# A minibinder against a Bacteroidota cyclic nucleotide-binding domain-containing protein

Target: MNFDYIKISILNNEKSHITRLSKELVDKVKNISKRISIYKQGDFLFKEGKNQDYIYLIEQGDVSLIKKGLTNSVEIVHQNDGDLVGIDFIFNNSESGYSAIANEKTLLHQVLIDDFKVFLKENNNLSLELIQYISSLIKQIENHSKNSIKC

Starting binder: MSKKEKKEKKEKKKLEKELIIFFLKSFILFLRFFKKIVPPEYKKAAEELIEFAQKLIEKYEKQ

The two are predicted to dock like this:
Amino acid sequence: MNFDYIKISILNNEKSHITRLSKELVDKVKNISKRISIYKQGDFLFKEGKNQDYIYLIEQGDVSLIKKGLTNSVEIVHQNDGDLVGIDFIFNNSESGYSAIANEKTLLHQVLIDDFKVFLKENNNLSLELIQYISSLIKQIENHSKNSIKC
Amino acid sequence: MSKKEKKEKKEKKKLEKELIIFFLKSFILFLRFFKKIVPPEYKKAAEELIEFAQKLIEKYEKQ
């Protein structure tokens, strides 16, 4: 996995080539998860302004990342099967900067942040994949913002 | 576009920028962790990514 590709992806606003995590990474995250939970449409995984102990792997379903505005919530990103929700919590101990809400019945693996940190230390190659995945998420948010400027 | 629609679009754009900055800050923290655990040939590349992410944050904060 090439850092030059990641750098180009972030800076040049080109489409990311890693929008899906590998089967290997997904399977290994499932193996370290503490439990499987079922969320209903409208259930929050977590809310903006709160500290978190878990990240979530979506086995099946759909989750929106939203920001609360003055009068309305604004949906910014969708995540679905095989995506990691809350990946930023691994290294950012601050309160969550966004909320995550289930758009439908969603089957989630709950993973302790501390366990995921250990997992990353033992699996350096998968850490490179996660760097690309996070950069793709940032780029996805940027592209959504630019499309909103279309007049 | 109505006055209401322009106001909503401006707020959405502000919130998207806030989320981008939040994710970039988290990304920098991740890269610092990553730099500690990788072979030496990746350390310089990680530092370059951190610098680029910091510049992107500055760009968005100035908007």

All structures here were predicted, and each edit's effect was computed by comparing modelled interfaces rather than measured.

## K12L and E48S

In the starting binder, the initial parent sequence, Lys12 on the first helix lay against target Val74, and Glu48 on the second formed a salt bridge with target Lys7. Predicted affinity held steady in the double mutant, which was not kept. Leu12 still reached Val74, while Ser48 found no lasting partner. Apparently neither original charge was essential.

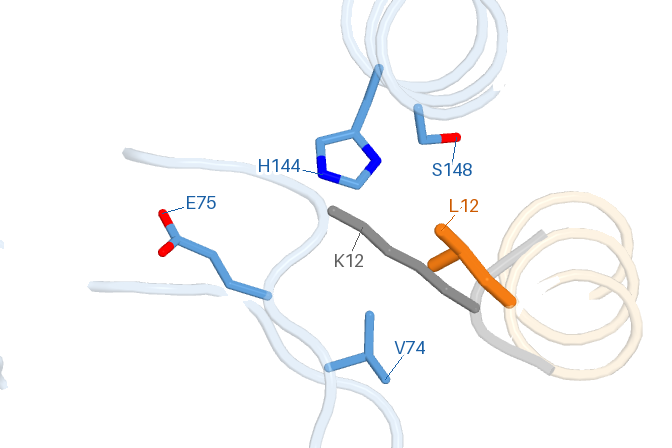
K12L near target Val74, Glu75, His144 and Ser148, with the old side chain gray, the new one orange and target residues blue. In every panel, a dashed line is a polar contact in that particular model; some don't hold up in repeat predictions, and the text doesn't count them.

## K9T and Y42W

Binder Lys9 touched target Ser148 and Ile149 and hydrogen-bonded to the Ser148 backbone, while Tyr42, on the second helix, met target Phe3. This mutant scored level with the parent sequence and was set aside. Thr9 retained only Ile149, and Trp42 exchanged Phe3 for Leu128, perhaps an even trade of hydrophobic partners.

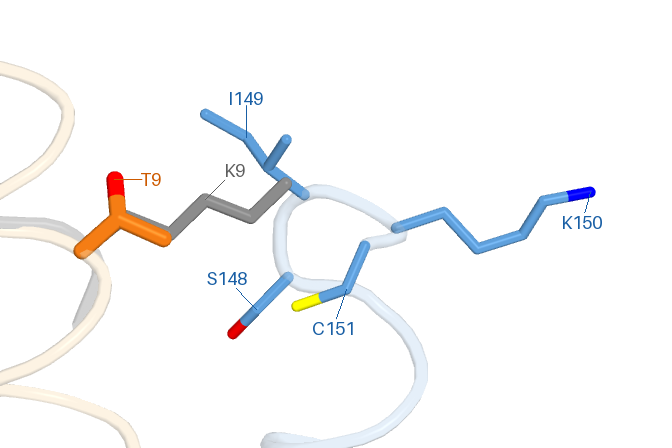
K9T beside target Ser148, Ile149, Lys150 and Cys151.

## E16D and F23G

On the binder's first helix, Glu16 touched target Ile76 and hydrogen-bonded to His144 and Ser145, while Phe23 sat among target Tyr98, Ile138 and Ile141. Predicted affinity fell, and the pair was dropped. The shorter Asp16 touched Ser145 but made neither hydrogen bond, and Gly23 only grazed Ile138. Glycine removes packing and tends to destabilize helices, but either edit could have caused the loss.

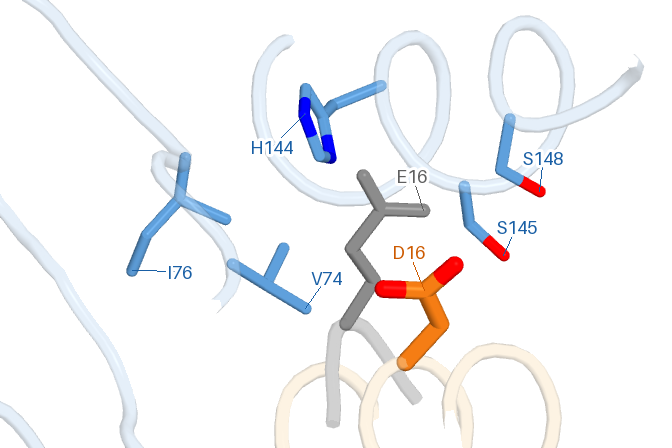
E16D with target Val74, Ile76, His144, Ser145 and Ser148.

## F34L and L49Q

Binder Phe34, late in the first helix, contacted target Phe3, Ser127, Leu128 and Ile131, and Leu49 on the second contacted target Phe3, Ile6 and Lys7. Together the edits were predicted to be harmless, though no improvement, and were not adopted. The binder shifted, placing Leu34 against Ser127, Leu130 and Ile131, and Gln49 against Ser135. New packing elsewhere may have offset the losses.

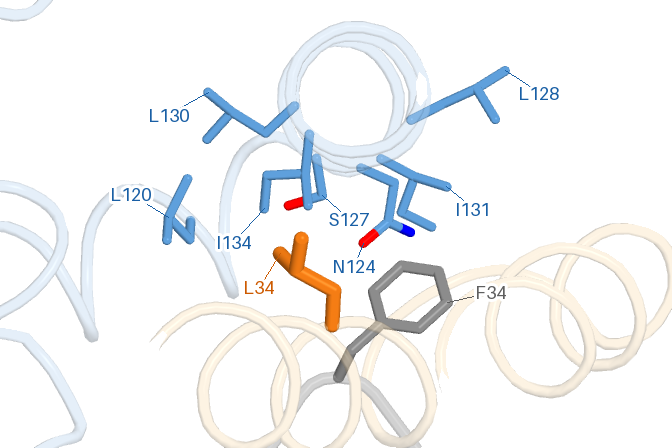
F34L among target Leu120, Ser127, Leu128, Leu130 and Ile131.

## K12Y

Binder Lys12, resting on target Val74, was next replaced by tyrosine. The score could not separate this mutant from the parent sequence, which stayed. Tyr12 met the same valine, as leucine had, suggesting that various side chains could supply this modest contact.

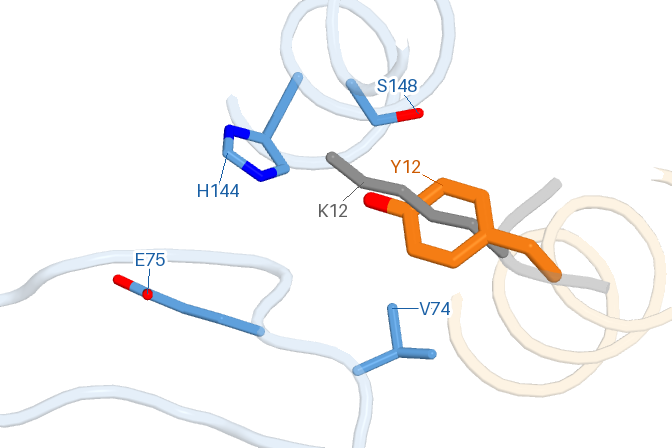
K12Y near target Val74, Glu75, His144 and Ser148.

## E11A

Binder Glu11 lay along a target loop at Gly69 and Leu70, hydrogen-bonding to the Leu70 backbone. Alanine left predicted affinity about where it was and was not retained. Ala11 merely brushed target Asn72, and the salt bridge from binder Glu18 to target Lys67 disappeared too. Both polar links thus seemed dispensable, perhaps because water competed for them.

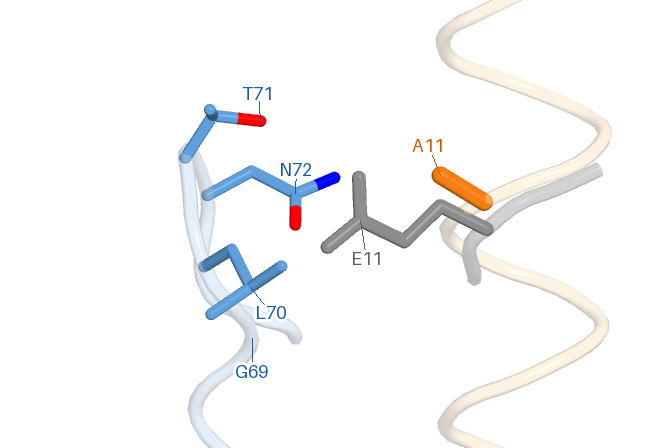
E11A beside target Gly69, Leu70, Thr71 and Asn72.

## K9F

This edit put a ring in place of binder Lys9, which touched target Ser148 and Ile149. It was predicted to be neutral, and the parent sequence stood. Like threonine, Phe9 kept Ile149 and gave up the Ser148 hydrogen bond, which therefore probably contributed little.

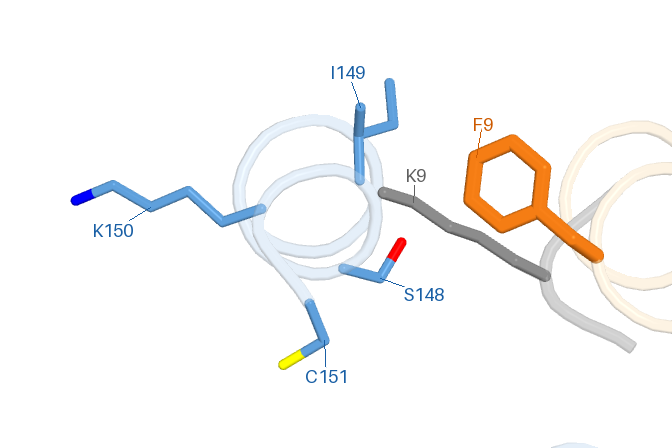
K9F beside target Ser148, Ile149, Lys150 and Cys151.

## F30R

Binder Phe30, on the first helix, was surrounded by target Phe91, Leu120, Leu130, Ile131 and Ile134. The arginine mutant scored far below the parent sequence and was rejected. It could not be placed reliably, so its contacts were unknown. Burying a charge in such a hydrophobic pocket, with no acidic partner, was probably too costly.

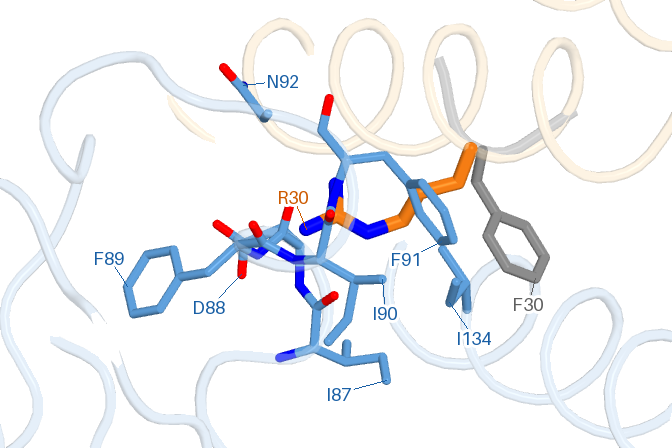
F30R overlaid on the parent sequence's pose, with target Ile87, Ile90, Phe91 and Ile134.

## E11Q and L31Y

Binder Glu11 contacted target Gly69 and Leu70, while Leu31, on the first helix, leaned on target Ile131. Predicted affinity fell sharply, and the pair was discarded. The model found no trustworthy binding arrangement. Since position 11 had tolerated alanine, suspicion fell on Tyr31, possibly too bulky or polar beside Ile131, although this mutant did not isolate it.

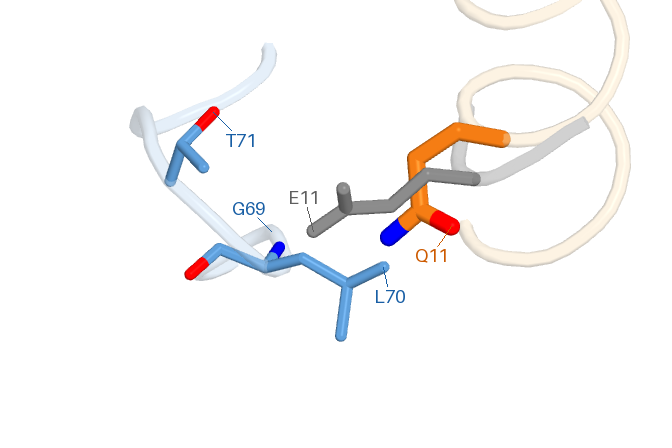
E11Q beside target Gly69, Leu70 and Thr71.

## Y42F

Binder Tyr42, whose ring met target Phe3, lost its hydroxyl in this edit. The mutant was on a par with the parent sequence by the score and did not replace it. Phe42 preserved the Phe3 contact, suggesting that the hydroxyl was unnecessary.

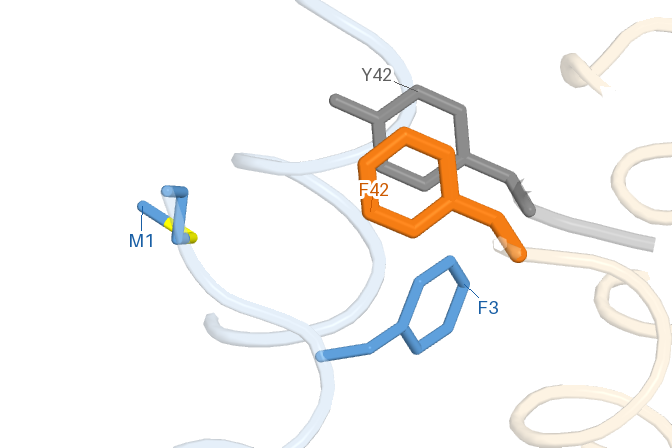
Y42F near target Met1 and Phe3.

## S26M and I37A

Binder Ser26 touched target Asp88 and hydrogen-bonded to Asn92, and Ile37, in the loop between the binder's helices, rested on target Lys121. The combination was predicted to be harmful and was abandoned. Met26 stayed against Asp88 without the hydrogen bond, while Ala37 left Lys121 and made a backbone hydrogen bond to target Asn124. Methionine may have suited this polar spot poorly, but the lost loop packing could equally have been responsible.

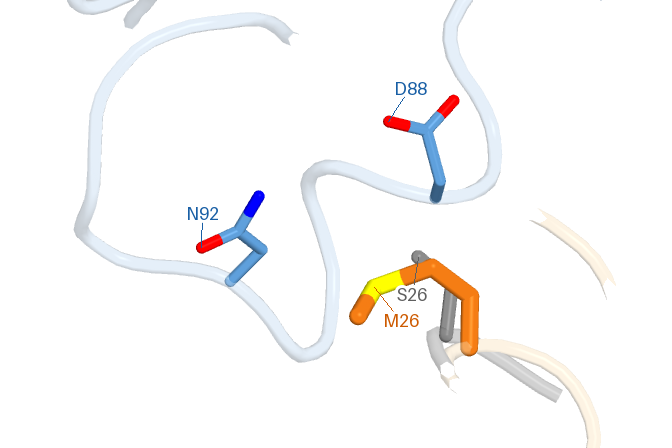
S26M with target Asp88 and Asn92.

## L29Y

Binder Leu29, on the first helix, lay against target Phe91 and Asn92. With tyrosine there, predicted affinity hardly moved, so the parent sequence remained. Tyr29 kept both partners, implying room for a ring but little to gain from one.

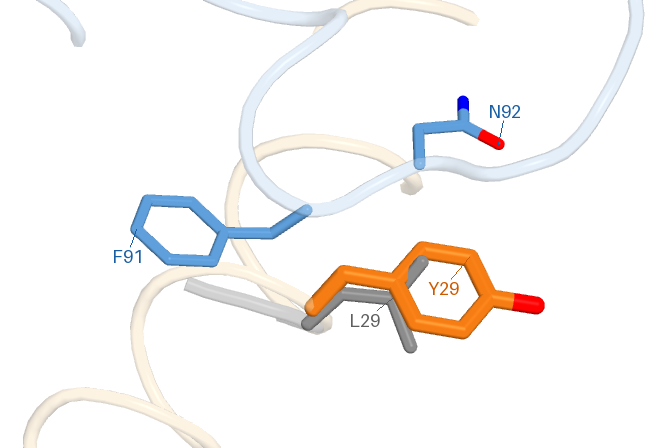
L29Y with target Phe91 and Asn92.

## F23H

Binder Phe23, nestled against target Tyr98, Ile138 and Ile141, became histidine. Predicted affinity rose greatly, and this mutant became the parent sequence. His23 retained Tyr98 and Ile141 and added a hydrogen bond to target Asp88. The binder also shifted, and its Glu11 gained hydrogen bonds to target Thr71 and Asn72. Histidine probably suited this mixed site because it offered both a flat packing surface and a donor for the carboxylate, which neither phenylalanine nor glycine could match.

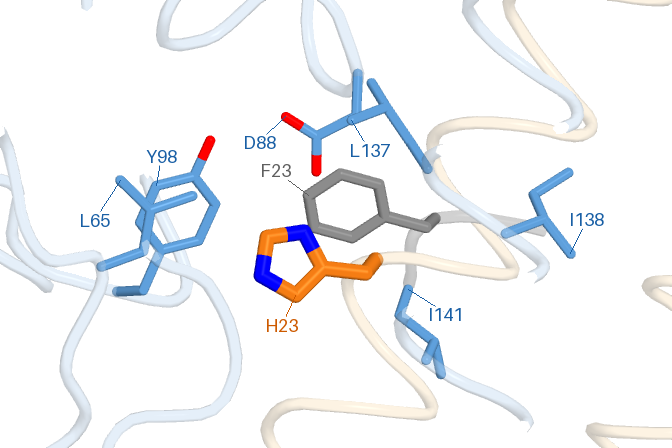
F23H among target Leu65, Asp88, Tyr98, Leu137, Ile138 and Ile141.

## F34V

In the new parent sequence, binder Phe34 contacted target Leu120, Ser127, Leu130 and Ile131. The valine mutant was inferior by the score and was dropped. Val34 reached only Ser127 and Ile131. Leucine had been tolerated in an earlier pair, so the likely problem was valine's short reach or its poorer fit in a helix, rather than loss of aromaticity.

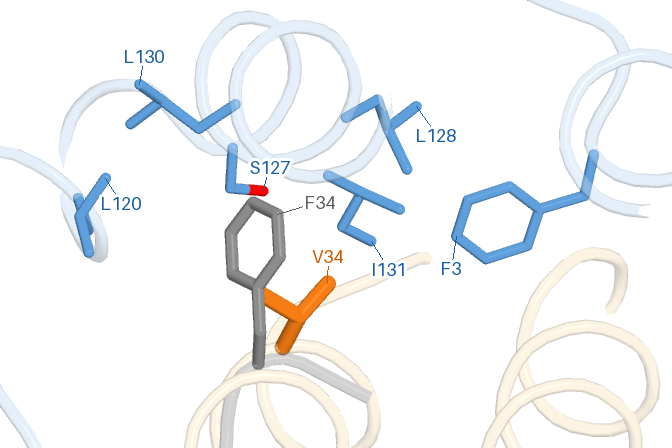
F34V among target Leu120, Ser127, Leu128, Leu130 and Ile131.

## Y42D

Binder Tyr42 now lay against target Ile6, Ser127 and Leu128. Aspartate was predicted to be harmful and was not kept. Asp42 scarcely reached target Met1 and Phe3, and the binder moved. Given the earlier tolerance of tryptophan and phenylalanine, this largely nonpolar patch seemed to prefer a large ring to a small charged group.

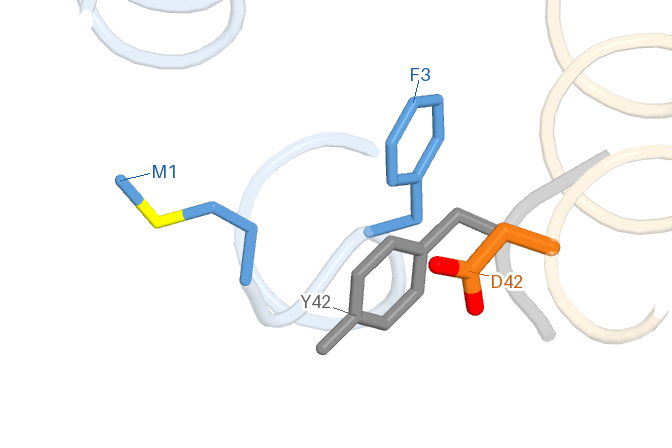
Y42D near target Met1 and Phe3, with the old binder overlaid on the new pose.

## I37V

Ile37 in the binder's loop touched target Leu120 and Lys121. Trimming it to valine made no real difference to predicted affinity, and the parent sequence was retained. Val37 lost Leu120 but kept Lys121, so the Leu120 contact was probably minor.

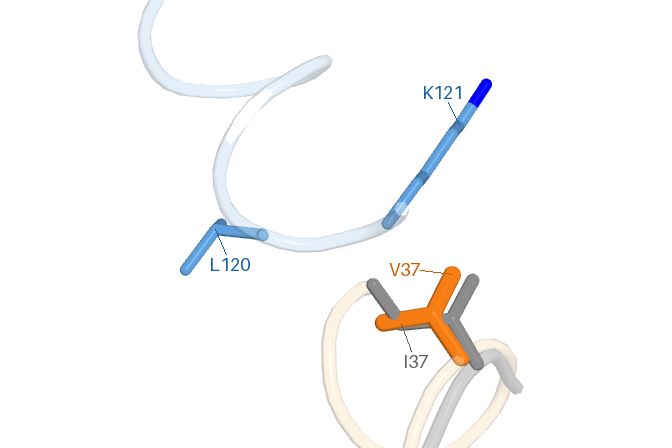
I37V with target Leu120 and Lys121.

## E11Q

Binder Glu11 was by now hydrogen-bonded to target Leu70, Thr71 and Asn72. Glutamine, introduced alone, scored about even with the parent sequence and was not adopted. Gln11 only skimmed Thr71 and Asn72, so those bonds apparently counted for little. This strengthened the case against L31Y in the earlier pair, although the parent sequence differed.

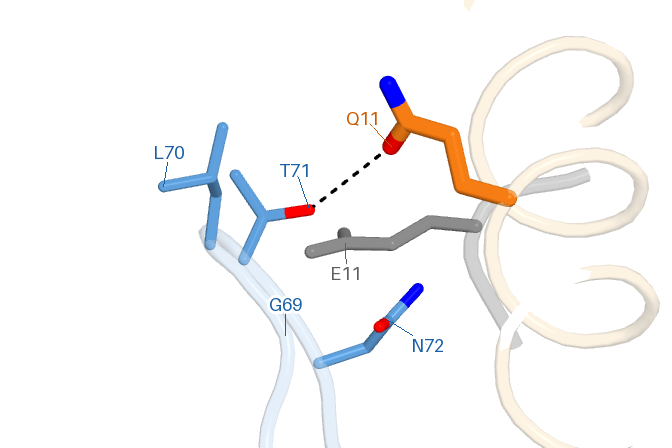
E11Q beside target Gly69, Leu70, Thr71 and Asn72.

## E16M and L19F

Binder Glu16 touched target Val74 and Ile76 and hydrogen-bonded to Ser148, while Leu19, a helical turn away, met target Lys67, Ile76 and Tyr98. The mutant scored below the parent sequence and was rejected. Met16 contacted Ile76, His144 and Ser145 without hydrogen bonding, Phe19 added target Leu65 and Ile141 to its partners, and the binder shifted. The missing polar bond or the bulkier ring might have outweighed the added packing.

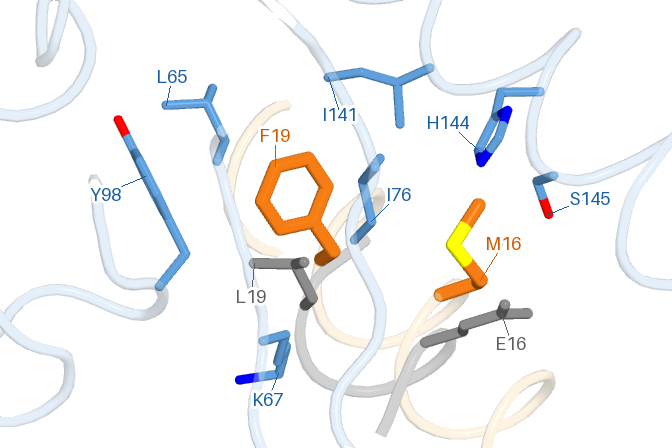
L19F and E16M among target Leu65, Lys67, Ile76, Tyr98, Ile141, His144 and Ser145.

## I37R and A46L

Binder Ile37 rested on target Leu120 and Lys121, whereas Ala46 on the second helix had no consistent target contact. This mutant was superior by the score, and both edits were carried forward. Arg37 stayed against Lys121, Leu46 reached target Ile131, and binder Glu16 regained its hydrogen bond to target His144. Extra hydrophobic coverage by leucine was a plausible explanation, but neither edit was tested alone.

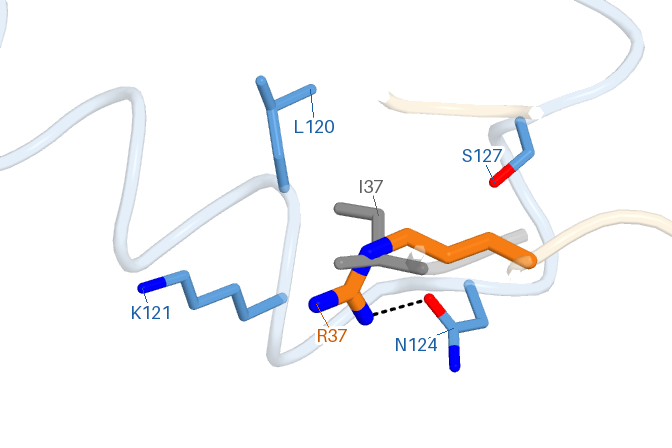
I37R near target Leu120, Lys121, Asn124 and Ser127.

## The resulting design

The best design combined F23H, I37R and A46L. It scored far above the starting binder and had a confidently predicted interface.

Final binder: MSKKEKKEKKEKKKLEKELIIFHLKSFILFLRFFKKRVPPEYKKALEELIEFAQKLIEKYEKQ

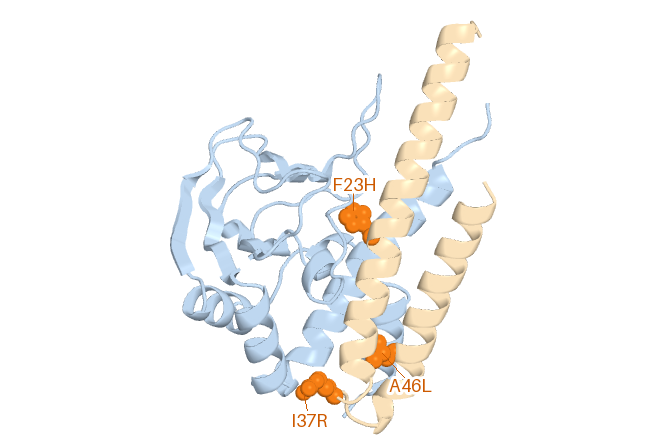
The final complex, with the target pale blue, the binder pale orange and side chains that differ from the start as orange spheres.

## What this target wants

The predictions favored a hydrophobic core along the binder's first helix, with Phe30 against target Ile87, Ile90, Phe91, Leu120 and Ile134, and phenylalanine or possibly leucine at binder position 34 against target Leu130 and Ile131. Binder Phe22 and Phe27 also packed extensively but were never varied. The clearest gain came from binder His23, which paired ring packing with a hydrogen bond to target Asp88.

On the second helix, the predictions favored an aromatic residue at binder position 42 and, together with Arg37 in the loop, leucine at 46. Binder positions 9, 11, 12, 29 and 48 tolerated the replacements tried, without predicted gain.

The edits to avoid, by these predictions, were arginine at binder position 30, aspartate at 42, valine at 34 and probably tyrosine at 31. Binder Glu16, Leu19 and Ser26 also seemed best preserved, though they were changed only in pairs.